# A helical minibinder against thioredoxin

Target, thioredoxin: MAGYIELTEQNFEETIKSGVVMVDFWAPWCGPCRMIAPVIDKLAEDYAGKAKICKVNTDEQQDLASKFGIRSIPTIYFYKNGEKVDEMIGAANEQAFKEKIDGLL

Starting binder, 85 residues: DDDDDRRRIRRFRRSRRRIRRYIDDNNRDDEEIIDMIDDVIDLLEREPDEELFELFDLLLKSFDRNPRMFFAHMRQFYAWVVALQ

Predicted complex (target, then binder):
Amino acid sequence: MAGYIELTEQNFEETIKSGVVMVDFWAPWCGPCRMIAPVIDKLAEDYAGKAKICKVNTDEQQDLASKFGIRSIPTIYFYKNGEKVDEMIGAANEQAFKEKIDGLL
Amino acid sequence: DDDDDRRRIRRFRRSRRRIRRYIDDNNRDDEEIIDMIDDVIDLLEREPDEELFELFDLLLKSFDRNPRMFFAHMRQFYAWVVALQ
Repeated sequence: MAGYIELTEQNFEETIKSGVVMVDFWAPWCGPCRMIAPVIDKLAEDYAGKAKICKVNTDEQQDLASKFGIRSIPTIYFYKNGEKVDEMIGAANEQAFKEKIDGLL
Repeated sequence: DDDDDRRRIRRFRRSRRRIRRYIDDNNRDDEEIIDMIDDVIDLLEREPDEELFELFDLLLKSFDRNPRMFFAHMRQFYAWVVALQ
């Protein structure tokens, strides 16, 4: 089913503090989020051991969404060793995500 | 099928009434949210779409868990619906 890491307020900081981390902020009601979900699943498989592919359900993790000022979804954050280094807002194709991740590896 | 659509529309209208009451009870400046809900309901009545039914149902149900976040979510959802037109 899912190779991605589900992030909550409890494990967010520990997860992002090392390596290359991609975080998909999404919600169940979000049409564009549904469109990229299969891409996120594939990335989790393809980048296993290379980068952490993560998701935050903003309906369940309201404090996290508020903390980062998430105003539109999907929003994708990229971290390298604990530092936010890039972001994407809105749906994108698989290649766009891969280019971001590969550039940080 | 038509019966399911009408049942869901009735449920959406019930949610609209709860949301309206919440806006009134909390003196919120969110009157346009009611207009957006009405627009989506009207669209679904004219052009039924199963995915839009499902997503809107999920959004309206989220109000009970997260009334505060619902208003931002409804605005984003509506912008997306409009973009599809």

The site lay around thioredoxin's redox-active motif, Trp29-Cys30-Gly31-Pro32-Cys33. It extended to Asp59, the helix bearing Gln62, and the loop from Ile70 to Ile73. All structures and effects described here came from computation, and none was measured by experiment.

In the starting model, binder Leu55, Leu58 and Leu59 from helix 3 and His73 and Phe77 from helix 4 surrounded the target's Trp29. Binder Trp80 covered target Gly31 and Pro32, while binder Gln76 hydrogen-bonded to the backbone of target Ile73. Binder Glu54 and Arg65 formed salt bridges with target Arg34 and Asp59, respectively.

Each step introduced mutations into the template, the best binder so far, and was judged against it.

## Helix 3 and the adjoining loop

Step 1 combined Ser62Thr, Asn66Gly and His73Ala, and was flagged as probably neutral for predicted affinity. Glycine gave up the hydrogen bond and packing that binder Asn66 had made with target Gln62. Binder Ala73 still reached target Trp29, and Thr62 only grazed the surface. Neither the hydrogen bond nor the histidine ring seemed essential, although opposing effects could have cancelled. The template was kept.

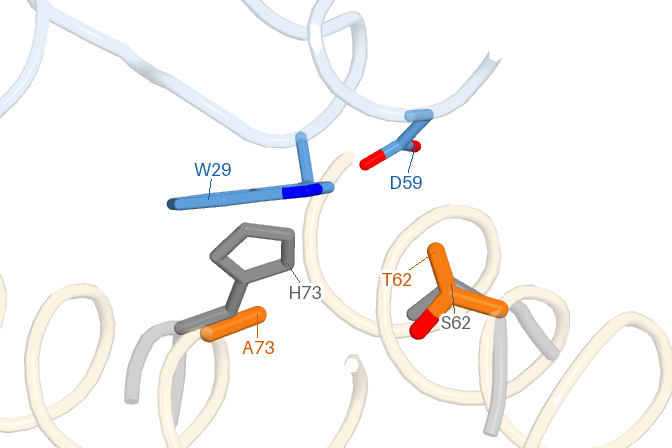
His73Ala and Ser62Thr near target Trp29 and Asp59, with old side chains in gray, new ones in orange and target residues in blue. Each close-up shows one of several predicted models, with close polar atoms joined by dashes; only those that persist from model to model count as bonds in the text.

In step 2, after Leu58Tyr, Arg65Lys and Phe77Met, predicted binding deteriorated sharply. No reliable complex was obtained, so the new contacts were unknown. Binder Leu58 and Phe77 had both lain against target Trp29, and enlarging one while removing the other's ring may have spoiled the fit. Lysine preserved the charge that had paired with target Asp59.

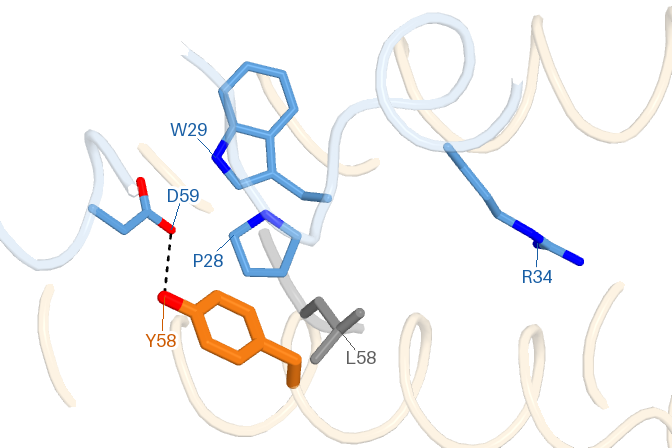
Leu58Tyr with target Pro28, Trp29, Arg34 and Asp59.

As a result of Asn66Tyr in step 3, computed affinity fell. The tyrosine lay against target Asp59, Glu60 and Gln62, but the hydrogen bond to Gln62 disappeared, as did binder Arg65's salt bridge. Since the glycine variant had lost the same hydrogen bond harmlessly, a bulky ring on this polar patch was the more plausible problem.

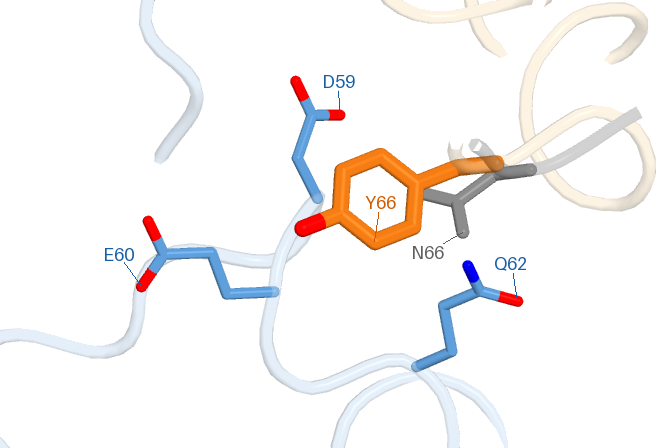
Asn66Tyr with target Asp59, Glu60 and Gln62.

Step 4, Leu55Phe with Leu58Ala and Leu59Arg, was flagged for a large predicted loss of affinity, and the binder found no convincing position. All three leucines had touched target Trp29. Enlarging one, shortening another and charging the third probably dismantled its nonpolar cradle, though the individual costs could not be separated.

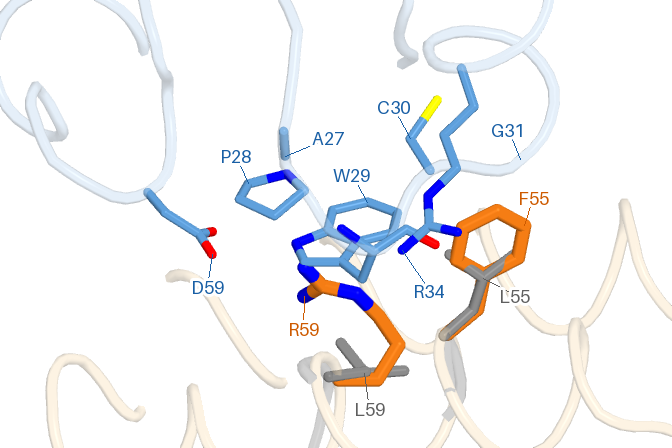
Leu55Phe and Leu59Arg, overlaid on the earlier design's pose, near target Pro28, Trp29 and Arg34.

After Leu55Met in step 5, modelled binding remained comparable. Methionine, flexible and similar to leucine in volume, preserved the contacts with target Trp29 and Arg34. Elsewhere, binder Leu58 drew away from Trp29, Asn66 lost its hydrogen bond, and Gln76 left target Ser72, all without evident net cost. The starting design remained the template.

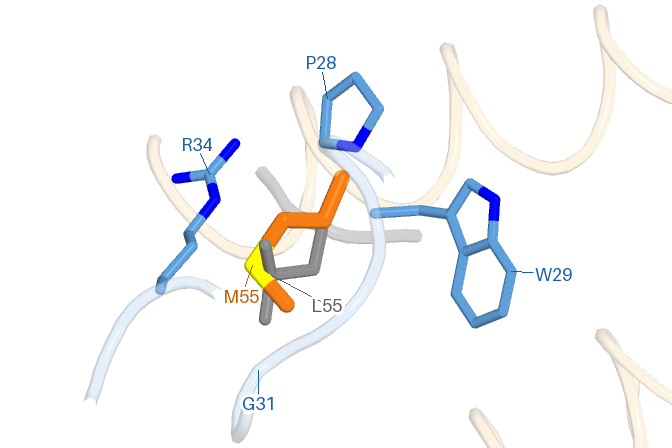
Leu55Met with target Pro28, Trp29, Gly31 and Arg34.

## The two helices around target Trp29

With Leu52Ile and His73Asn in step 6, predicted affinity increased greatly. Binder position 52 made no lasting contact with the target in either form, while Asn73 rested on target Trp29 as histidine had. The smaller amide may have fitted more comfortably beside the indole ring, but the contacts did not explain the gain, and this step could not apportion it. Both mutations entered the template.

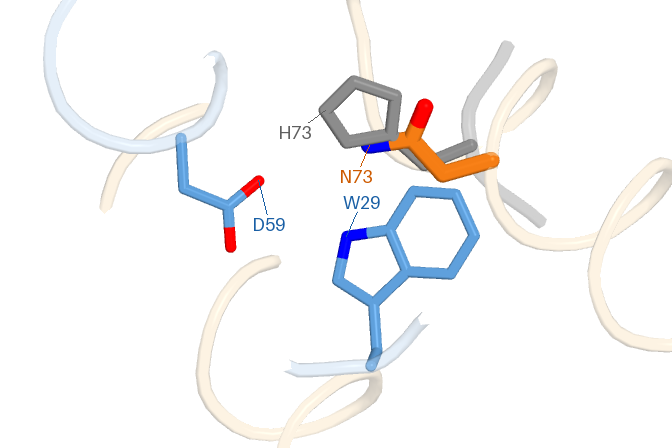
His73Asn with target Trp29 and Asp59.

Step 7 paired Leu59Tyr with Phe77Met and drew a flag for much weaker predicted binding. Binder Tyr59 still met target Trp29, but Met77 hardly reached it. The interface also shifted: binder Ser62, Met69 and Ala72 picked up contacts, while Glu54 lost its salt bridge and Gln76 parted from target Ser72. Adding a ring on helix 3 apparently could not make up for removing one from helix 4.

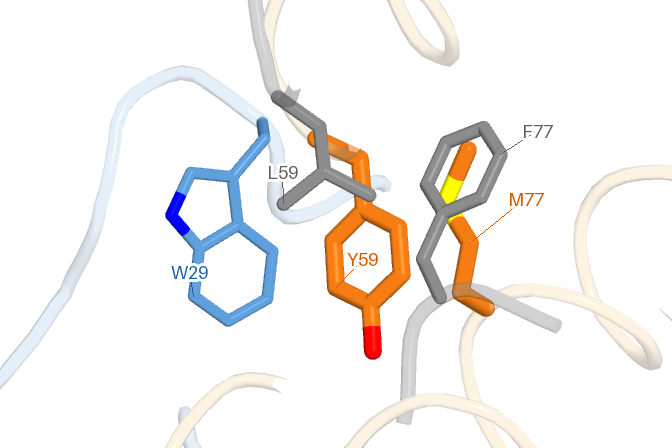
Leu59Tyr and Phe77Met around target Trp29.

In step 8, with Ser62Thr alone, computed binding stayed about level, and the template was unchanged. Threonine merely brushed target Trp29 and Asp59, so its extra methyl group had little to bury. Binder Arg65 lost its salt bridge to Asp59, suggesting that this ion pair contributed little.

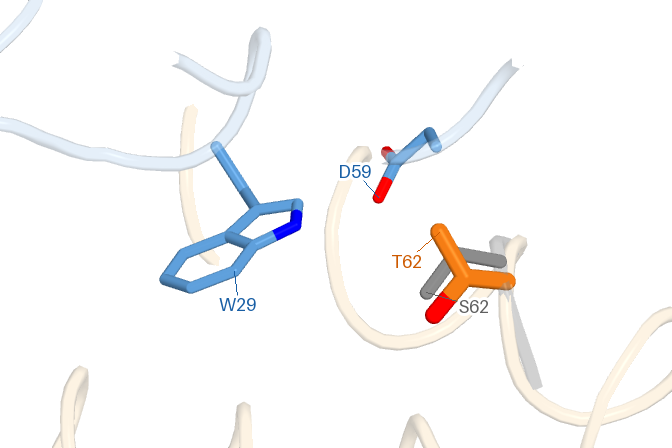
Ser62Thr with target Trp29 and Asp59.

As a result of Arg65Thr, Gln76Phe and Phe77Tyr in step 9, expected affinity dropped steeply, with no dependable model of the complex. In the template, binder Gln76 touched target Trp29, Ser72 and Ile73 and hydrogen-bonded to the Ile73 backbone. A phenylalanine side chain could not supply that bond. The new hydroxyl at position 77 and the lost charge at 65 may also have contributed.

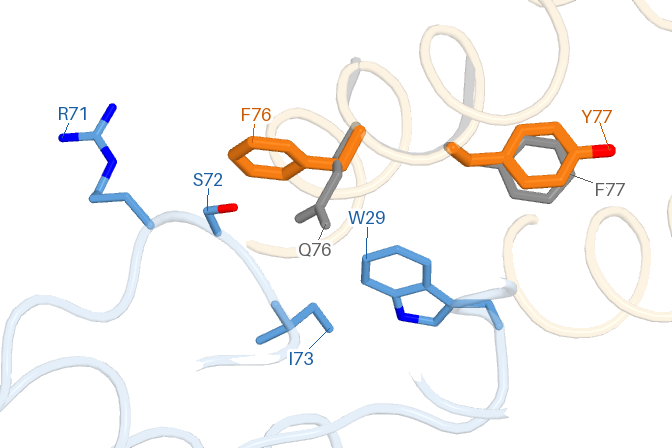
Gln76Phe and Phe77Tyr, overlaid on the earlier design's pose, near target Trp29, Arg71, Ser72 and Ile73.

Step 10, Glu51Ile with Gln76Met and Phe77Ala, was flagged as a major predicted loss and gave no trustworthy pose. Binder Glu51 had only skimmed target Arg34, so the helix 4 mutations were the likelier cause. Methionine resembled glutamine in length but lacked its amide, and alanine removed the ring that had lain against target Trp29.

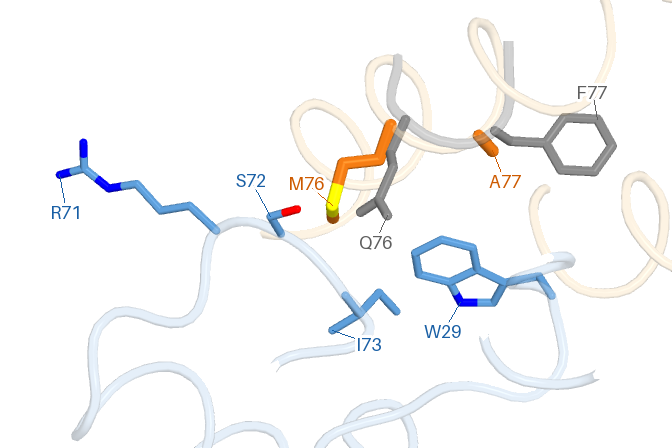
Gln76Met and Phe77Ala with target Trp29, Arg71, Ser72 and Ile73.

After Glu51Asp, Glu54Lys and Leu59Arg in step 11, predicted binding was far poorer, and the binder could not be placed with confidence. Lysine put a positive charge where binder Glu54 had paired with the positive target Arg34. Arginine replaced a nonpolar contact with target Trp29. Either could have been enough to unseat helix 3.

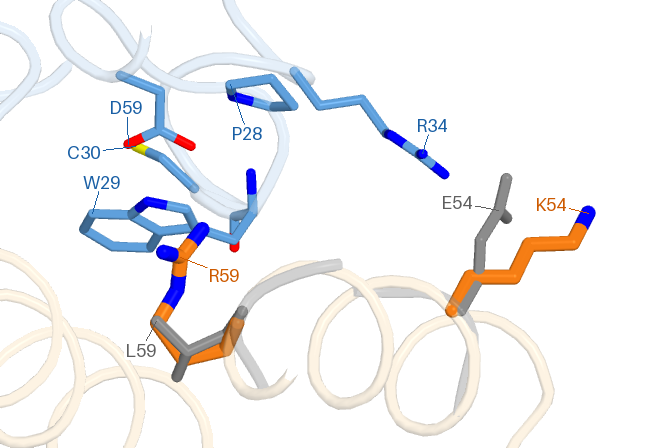
Leu59Arg and Glu54Lys, overlaid on the earlier design's pose, near target Trp29, Arg34 and Asp59.

## Helix 4 and its neighbors, from target Gln62 to Pro32

With Met69Arg in step 12, computed affinity rose. Both side chains lay against target Gln62, so the contacts alone did not account for the difference. Arginine retained a long aliphatic stem and added a hydrogen-bonding tip, which plausibly suited this polar edge better. The variant became the template.

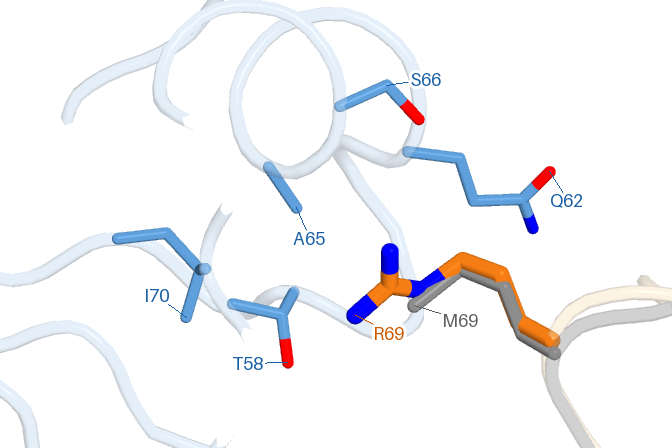
Met69Arg with target Thr58, Gln62, Ala65, Ser66 and Ile70.

Step 13, the reversion Asn73His, was flagged for a large decline in predicted affinity. Histidine still touched target Trp29, but binder Phe77 no longer did, suggesting that the larger residue interfered with its neighbor's packing. Because Ile52 stayed in place, this step isolated position 73 and pointed to asparagine as the main source of the gain in step 6.

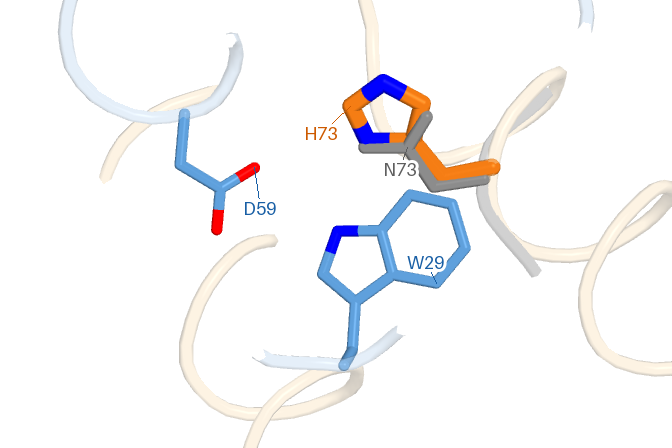
Asn73His with target Trp29 and Asp59.

In step 14, after Leu55Phe, Arg65Ala and Gln76Arg, modelled binding worsened severely and no credible pose emerged. Arginine could donate hydrogen bonds, but it was longer than binder Gln76 and would have brought positive charge toward the loop bearing target Arg71. The ring at binder position 55 was another possible cause.

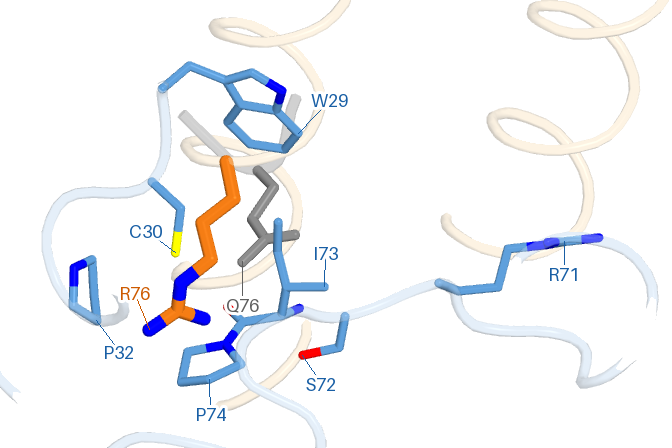
Gln76Arg with target Trp29, Pro32, Arg71, Ser72 and Ile73.

As a result of Leu55Tyr alone in step 15, predicted affinity decreased greatly. Tyrosine kept leucine's contacts with target Trp29 and Arg34 and added Gly31, so touching more of the target did not mean fitting it better. Given that methionine had been tolerated, the position seemed to suit a medium aliphatic chain more than a rigid ring. This also cast suspicion on Phe55 in steps 4 and 14.

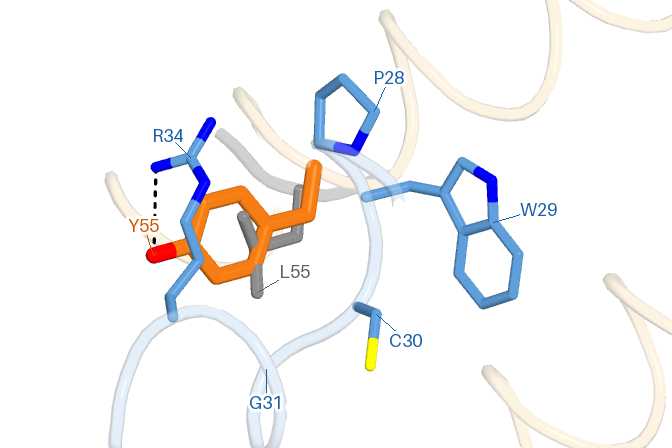
Leu55Tyr with target Pro28, Trp29, Gly31 and Arg34.

Step 16 combined Leu58Gln, Asn73Ser and Trp80Tyr, and was flagged as a substantial predicted loss. Each new residue kept its predecessor's partners: Gln58 met target Pro28 and Trp29, Ser73 met Trp29, and Tyr80 covered Gly31 and Pro32. Only binder Gln76's contact with target Ser72 vanished. The contacts thus explained little, though a more polar residue at 58 and smaller ones at 73 and 80 may have buried less nonpolar surface.

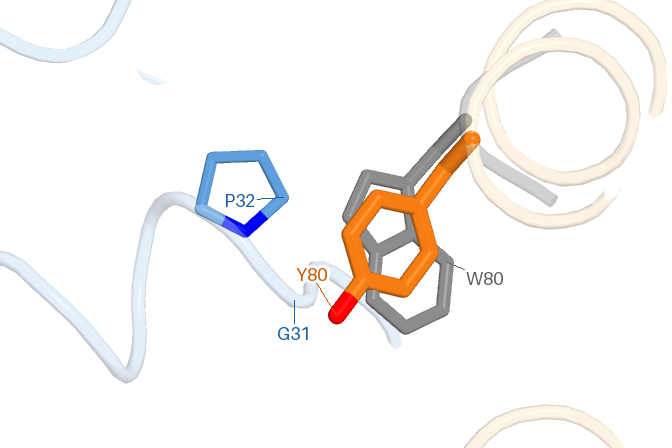
Trp80Tyr with target Gly31 and Pro32.

## The face toward the target's Ile70–Ile73 loop

After Leu55Ile and Gln76Glu in step 17, expected binding deteriorated markedly, leaving no well-defined complex. Both mutations preserved size. Glutamate, however, could not donate a hydrogen bond as glutamine could, and would have placed a charge against the backbone of target Ile73. Isoleucine's branching close to the main chain may also have altered the fit against target Trp29.

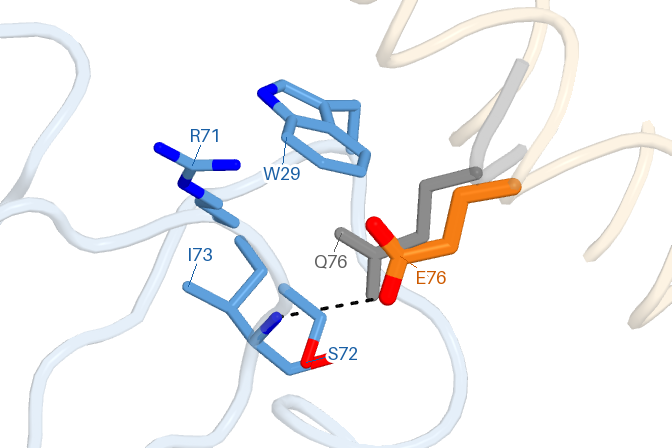
Gln76Glu with target Trp29, Arg71, Ser72 and Ile73.

With Gln76Pro in step 18, computed affinity fell heavily, and the binder's placement became uncertain. Proline removed the amide that had engaged target Ile73, and it probably also distorted helix 4. Although this mutation stood alone, it could not distinguish the lost bond from damage to the helix.

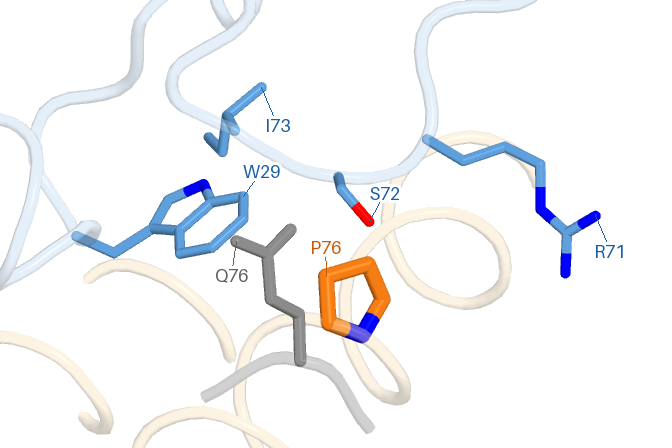
Gln76Pro with target Trp29, Arg71, Ser72 and Ile73.

Step 19, Asp5Asn with Ile33Val and Ala72Leu, was flagged for a predicted gain in affinity. Binder positions 5 and 33, in helices 1 and 2, stayed clear of the target. Leu72 reached target Arg71, which alanine had not steadily touched, presumably resting on its aliphatic stem. This was the most direct explanation, although no variant tested it separately. All three mutations were retained.

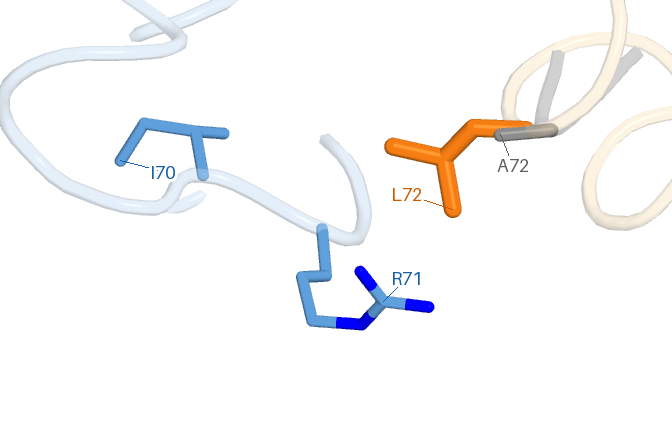
Ala72Leu with target Ile70 and Arg71.

## The assembled interface

The design from step 19 was the best overall, with a confidently modelled interface and far better predicted binding than the start. It carried Asp5Asn, Ile33Val, Leu52Ile, Met69Arg, Ala72Leu and His73Asn. In this model, binder Arg69 lay against target Gln62 and Ala65 and hydrogen-bonded to the backbone of Ile70.

Final binder: DDDDNRRRIRRFRRSRRRIRRYIDDNNRDDEEVIDMIDDVIDLLEREPDEEIFELFDLLLKSFDRNPRRFFLNMRQFYAWVVALQ

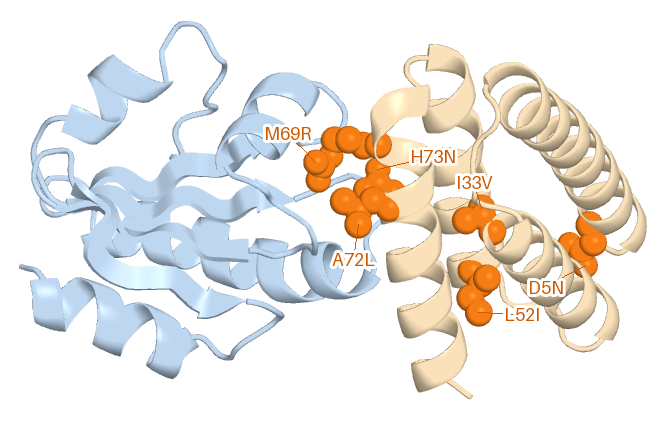
The final complex, with the target in pale blue, the binder in pale orange and side chains differing from the start as orange spheres.

The predictions favored a close, largely nonpolar enclosure of target Trp29, built from binder Leu55, Leu58, Leu59 and Phe77 and completed by a compact asparagine at 73. Methionine was an acceptable alternative at 55. Binder Trp80 covered target Gly31 and Pro32, and Glu54 supplied a negative charge opposite target Arg34. Positions 54, 58, 59, 77 and 80 were changed only in combinations, so their individual preferences were less certain.

Along the target's loop, the models favored glutamine at binder position 76 for its hydrogen bond to the Ile73 backbone, and every variant replacing it fared far worse. They also favored a long polar arginine at 69 and, more tentatively, leucine at 72 against target Arg71. Binder Arg65's salt bridge and Asn66's hydrogen bond appeared dispensable.

The clearest choices to avoid were tyrosine at binder positions 55 and 66, histidine at 73 and proline at 76. The combined mutations also argued against positive charge at 54 or 59, and against removing the ring of Phe77 from the side of target Trp29.